# Reading a minibinder's interface with a DUF1971 protein

Let's begin on the surface that the binder covered: a short helix, neighboring strands and the loops around them, with hydrophobic side chains lying among positively charged ones. It belonged to our target, a DUF1971 domain-containing protein from Pseudomonadota.

The target sequence: MLEMRDGMQGGGIPMRGDRRPDGPVKIGAPEPYRSTPIFDETTLPAGLRREHRTKVGVWGVIRVLEGRLRYRVLDPVSETILDAEHPGIVLPDQPHLVEPIGPVRMVVEFYDQEPQLASMGDCAIHV

The starting minibinder, 69 residues long: QNRYQRQLTPTERRLYQEGMRYFERRMGGRATRRLRERAEEFAWTMLKNFDDASAVELIRMWIDNQAAQ

Predicted complex (target, then binder):
Amino acid sequence: MLEMRDGMQGGGIPMRGDRRPDGPVKIGAPEPYRSTPIFDETTLPAGLRREHRTKVGVWGVIRVLEGRLRYRVLDPVSETILDAEHPGIVLPDQPHLVEPIGPVRMVVEFYDQEPQLASMGDCAIHV
Amino acid sequence: QNRYQRQLTPTERRLYQEGMRYFERRMGGRATRRLRERAEEFAWTMLKNFDDASAVELIRMWIDNQAAQ
């Protein structure tokens, strides 16, 4: 039987619990802890095409694998067009929706902290 | 309760269970083990990441789409 008491992994030595700035410390980019299945324009649930929001503390990244997706944030109002080079960032508890613009393949990645997207193919961030 | 349900709040668990009951009704005899596992993962993912009202709608819509296949 392997260890089942590993709930305190590194809890006694928090690598990022230190509030003191140590200069420009770069840590690895956050990684998503889960993703949706890949959707296309026929499988994208209607609920994502109407106002919805993530829970408090949950960020999302809308990644377009093929095609284009209209991304509308409802508060504050904004609209961007997402594609393979321009993912969308979803802020926690922020009402939003998406609309396919023709054929599309897309996925939503979920994060428990703000995503840090690379400079190339940066998301179209509109708050 | 399976591993997904243990990770849900009591309210989320009730919604998860209602979603899976809908899955079983909607799929009937077409519910394979693999499809059931996908439904469970999808339901959990929606409930953990979206507000409860949105999650319920997303789960139902996904199930309806699978049933239409």

Every structure and change in binding that I describe was computed, and none was measured.

At the center, the binder's N49, F50 and D51 led out of helix 2 and hydrogen-bonded to the target loop carrying R53 and K55. The binder's helix 2 lay against the target's R34, P37, F39 and F110, and its helix 3 covered the target's P45 through L48. Acidic binder residues paired with the target's R34, R50 and K55.

Each variant was made from the best design so far, the incumbent, and compared with it. All substitutions were in the binder.

## W44D+T45Y+N65L

W44D+T45Y+N65L brought a large predicted loss. In helix 2, W44 and T45 had rested on the target's R34, with T45 also reaching its F110, while N65 in helix 3 had grazed its T43. The variant could not be placed reliably, so I cannot say which contact failed.

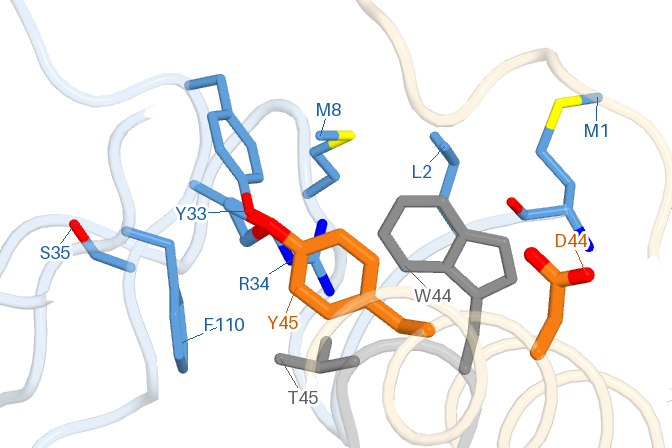
T45Y and W44D near the target's Y33, R34 and F110, with old side chains gray, new ones orange and target residues blue. In every panel, a dashed line is a polar contact in that particular model; some don't hold up in repeat predictions, and the text doesn't count them.

## T45E+N49Y+F50S

With T45E+N49Y+F50S, the predicted loss was again large. The binder's N49 had nestled among the target's Y33, V58 and F110, hydrogen-bonding to Y33. Tyrosine may have been too bulky there, but with no trustworthy structure I cannot separate that from the new charge at 45 or the missing ring at 50.

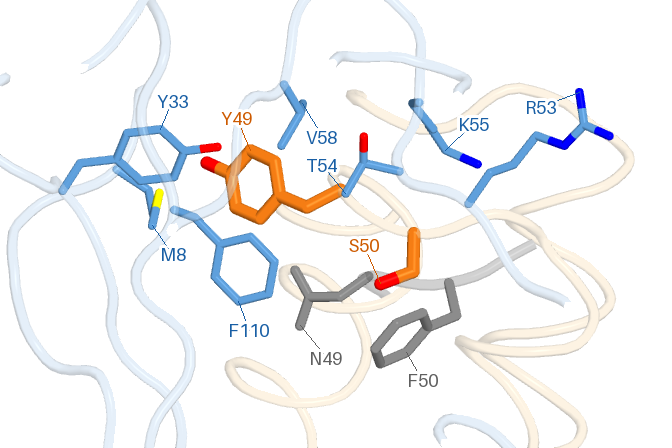
N49Y and F50S beside the target's Y33, K55, V58 and F110.

## F50T

F50T gave a predicted gain and became the incumbent. This loop phenylalanine had touched the target's L48, H52, T54 and F110, whereas threonine kept only the backbone hydrogen bond to the target's K55. Less packing did better, which the contacts did not explain.

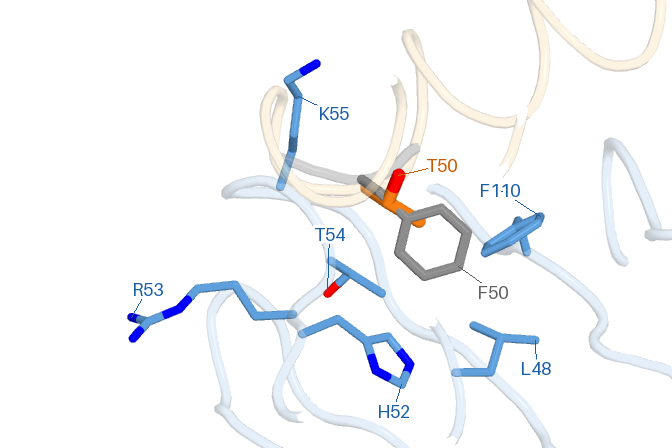
F50T facing the target's L48, H52, T54 and F110.

## L58Y

A large predicted loss followed L58Y. Leucine in helix 3 had fitted against the target's P45, G47 and L48. Tyrosine lost G47, the binder shifted, and its M61 left the target's A46. Perhaps the long ring held the helices apart where glycine had allowed a close approach.

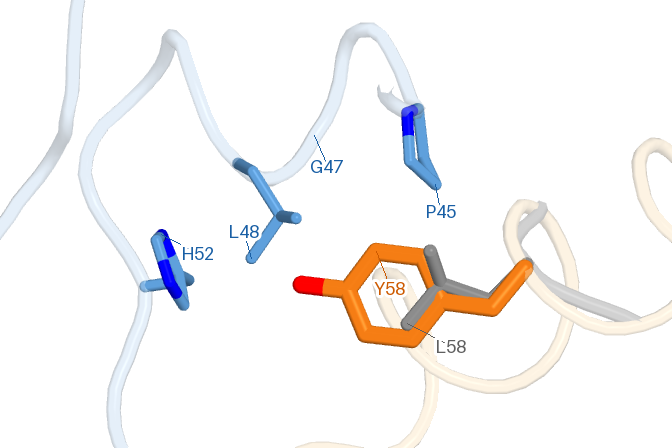
L58Y near the target's P45, G47 and L48, with the old binder overlaid on the new pose.

## D51T

D51T produced a predicted loss. Threonine preserved the backbone pairing and packing with the target's R53, but lost aspartate's side-chain hydrogen bond to that residue's backbone. The binder also moved, taking its L58 off the target's P45. The lost bond may have mattered in this particular incumbent.

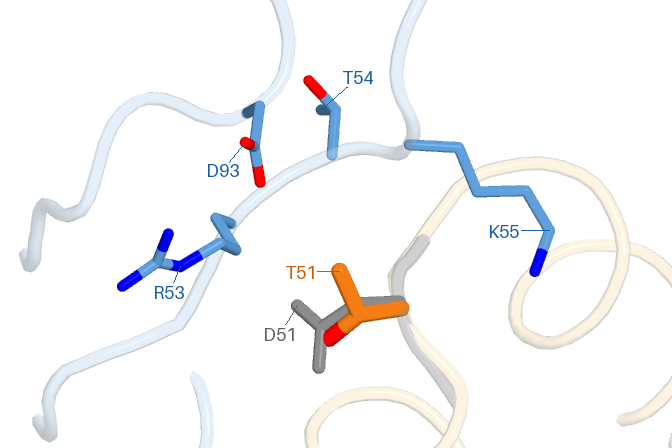
D51T by the target's R53, T54 and K55, with the old binder superimposed on the new pose.

## T45N+K48W+D51E

T45N+K48W+D51E ended in a large predicted loss. Tryptophan in helix 2 reached new ground at the target's P14 and R16, but N45 gave up the target's F110, and E51 lacked the side-chain bond to its R53. The extra reach apparently did not compensate for a displaced interface.

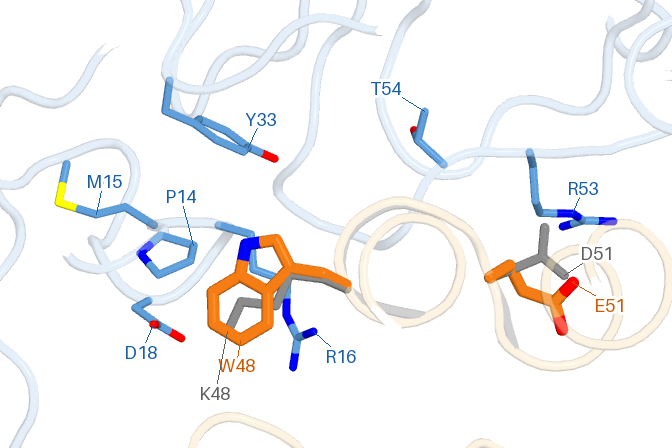
K48W and D51E near the target's P14, R16 and R53, with the old binder laid over the new pose.

## T45Y

T45Y alone caused a large predicted loss. Threonine had sat against the target's R34 and F110, and with tyrosine no dependable bound arrangement emerged. I infer that helix 2 passed too close to the strands to admit a ring here.

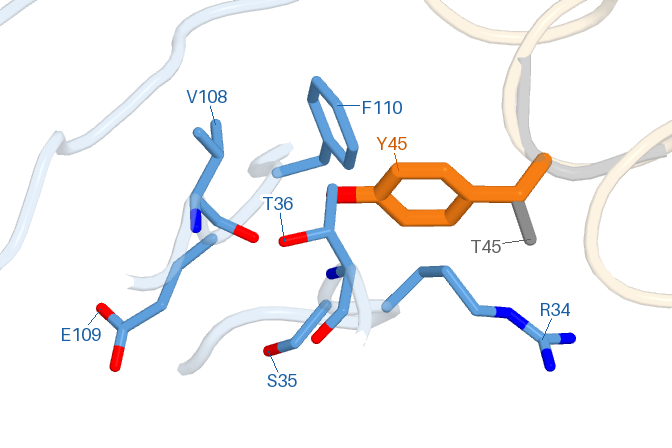
T45Y against the target's R34, V108 and F110, with the variant placed on the earlier design's pose.

## F42H+T45N+T50Q

For F42H+T45N+T50Q, the result was a large predicted loss. The binder's F42 had covered the target's P37 and F39, a hydrophobic patch probably less suited to histidine. But T45 and T50 changed too, and the complex was too uncertain to assign blame.

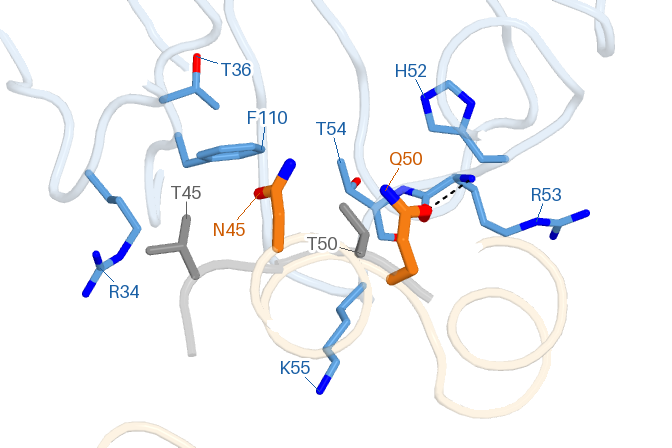
T50Q and T45N near the target's R34, K55 and F110.

## K48V+M61S

K48V+M61S delivered a large predicted gain and was carried forward. Valine in helix 2, like lysine before it, only brushed the target's K55. Serine in helix 3 kept methionine's packing on the target's P45 and A46 and added hydrogen bonds to the backbone of its A46 and G47. A small hydroxyl group suits the exposed backbone at a helix's start.

Elsewhere, the binder's W62 settled onto the target's F39 and P45, and its S54 bonded to the target's R53 backbone as D51's side chain let go. Helix 3 plausibly sat better, although the paired substitutions had to share the credit.

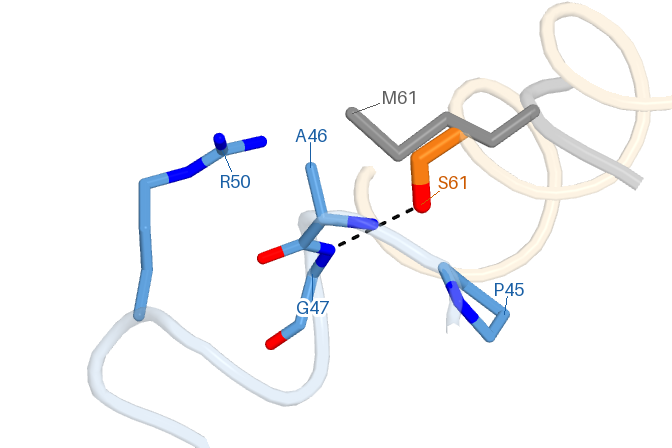
M61S beside the target's P45, A46 and G47.

## R3L+F42Y

R3L+F42Y left predicted binding about the same, and the incumbent stayed. Near the binder's N terminus, leucine dropped a glancing contact with the target's Y33. Tyrosine covered the target's P37 and F39 as phenylalanine had, suggesting that either ring served.

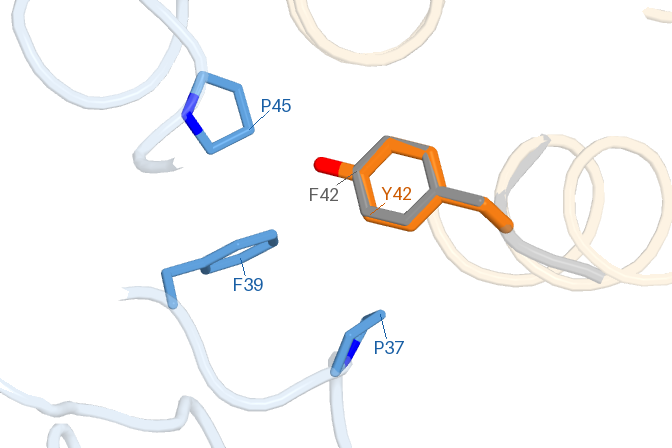
F42Y over the target's P37, F39 and P45.

## T50Y

T50Y made no appreciable difference to the prediction and was not kept. The ring added packing on the target's H52, R53, T54 and F110, while the binder's M46 lost its contact with F110. Those changes may have offset each other.

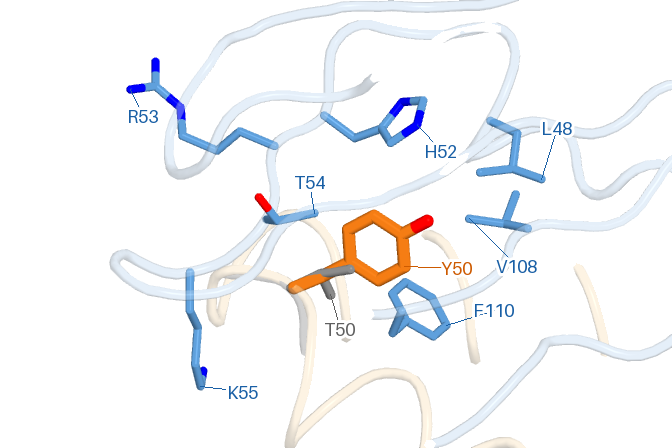
T50Y among the target's H52, R53, T54 and F110.

## V48K+D51T

V48K+D51T yielded neither a predicted gain nor a loss. Lysine skimmed the target's K55 as valine had, and threonine retained aspartate's contacts with the target's R53, though the binder's T50 lost its backbone bond to K55. Valine at 48 therefore looked dispensable, but it remained in the incumbent.

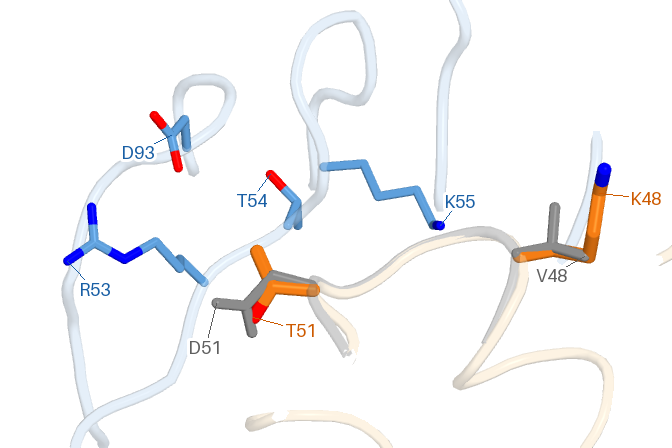
D51T and V48K alongside the target's R53, T54 and K55.

## D51T+E57A

The prediction held level with D51T+E57A, so neither was adopted. Alanine in helix 3 removed a salt bridge to the target's R50 at no evident net cost. Why had D51T hurt earlier? By now aspartate's side-chain bond to the target's R53 was already gone, so threonine probably had less to take away.

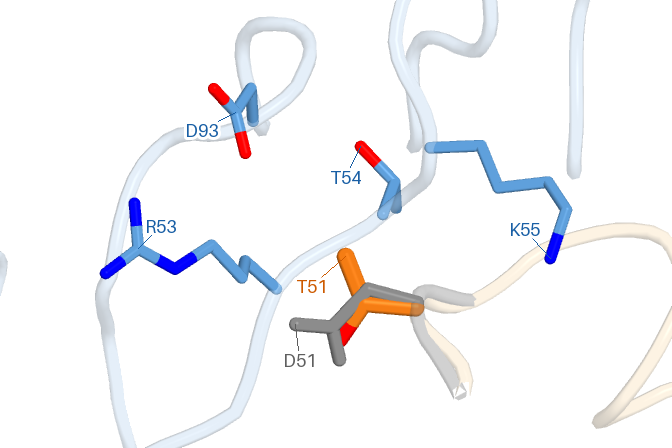
D51T near the target's R53, T54 and K55, with the old binder aligned to the new pose.

## Q1I+T50Y+E57M

Q1I+T50Y+E57M was predicted to roughly match the incumbent, which stayed. Isoleucine made no lasting contact, tyrosine packed as before, and methionine traded the salt bridge for packing on the target's G47 and R50. The binder shifted, losing its E41 salt bridge to the target's R34 and its T45 and M46 contacts with the target's F110, which perhaps cancelled any benefit.

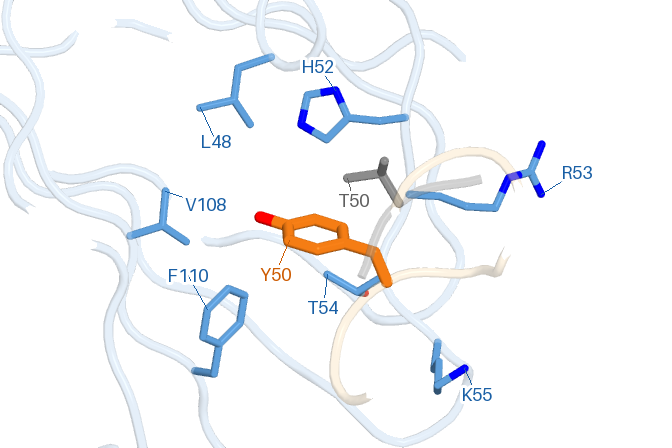
T50Y next to the target's H52, T54 and F110.

## R3A+T50Y

Predicted binding was essentially unchanged by R3A+T50Y, and the pair was set aside. Alanine shed a faint contact with the target's Y33. Tyrosine's packing again looked like an exchange: the binder's T45 and M46 left the target's F110, and its W62 left the target's F39.

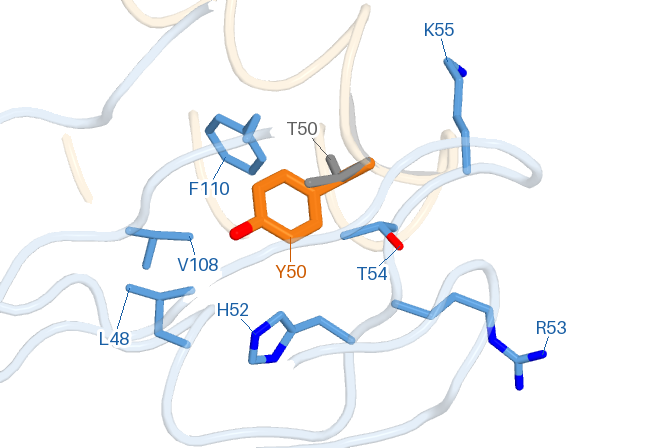
T50Y by the target's H52, R53 and F110, with the old binder overlaid on the new pose.

## W44F+T50Y+L58I

W44F+T50Y+L58I earned a predicted gain and replaced the incumbent. Phenylalanine kept tryptophan's contact with the target's R34, and tyrosine lay against its H52, R53, T54 and F110. Isoleucine held the target's G47 and L48 while adding P45 and H52. As the binder shifted, its E41 salt bridge and its T45 and M46 contacts with the target's F110 disappeared.

Since T50Y alone had been neutral, the gain presumably needed at least one companion. Isoleucine's branched shape may have fitted the target helix better, but no variant isolated it.

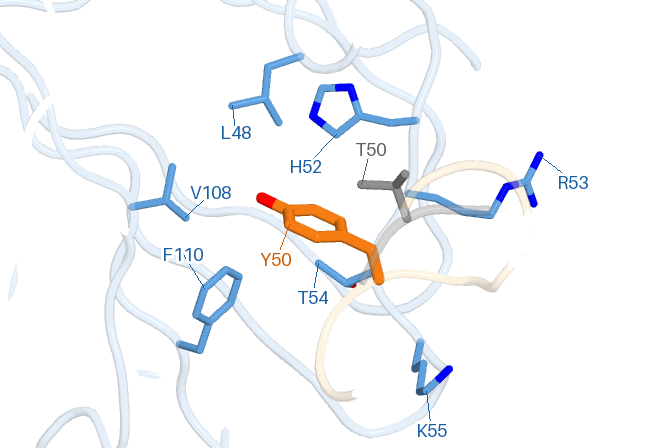
T50Y amid the target's L48, H52, T54 and F110.

## W44F+K48V+F50Y+L58I+M61S

That variant was the best overall, with a confidently modelled interface and a large predicted gain over the start.

Its sequence: QNRYQRQLTPTERRLYQEGMRYFERRMGGRATRRLRERAEEFAFTMLVNYDDASAVEIIRSWIDNQAAQ

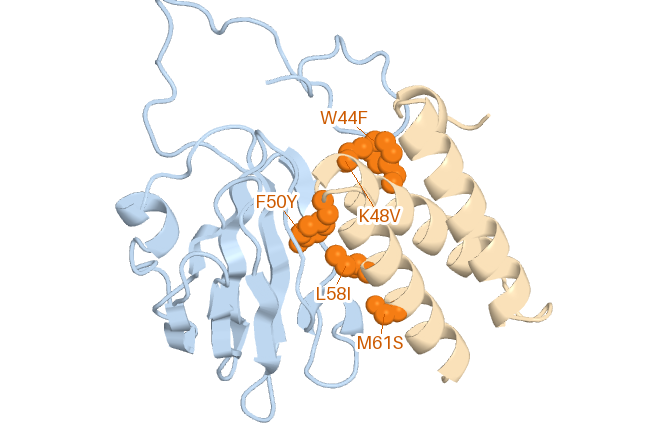
The whole final complex, with the target pale blue, the binder pale orange and side chains that differ from the start as orange spheres.

So what did this target want? At the center, the predictions favored keeping the binder's N49 against the target's Y33, V58 and F110, with the backbone of positions 49 to 51 bonded to the target's R53 and K55. Position 50 accepted threonine or tyrosine. The binder's acidic E12 and D52 still paired with the target's K55, though neither was tested.

In helix 2, the favored designs had aromatic rings at 42, over the target's P37 and F39, and at 44, against its R34, with a compact threonine at 45. In helix 3, they had a branched aliphatic side chain at 58 and a serine at 61 that could hydrogen-bond to the start of the target helix. The salt bridges from binder positions 41 and 57 appeared optional.

The clearest things to avoid were tyrosines at 45 and 58, each enough for a large predicted loss, and every variant that replaced T45 fared badly. The predictions favored side chains sized to let the binder's helices lie close to this target.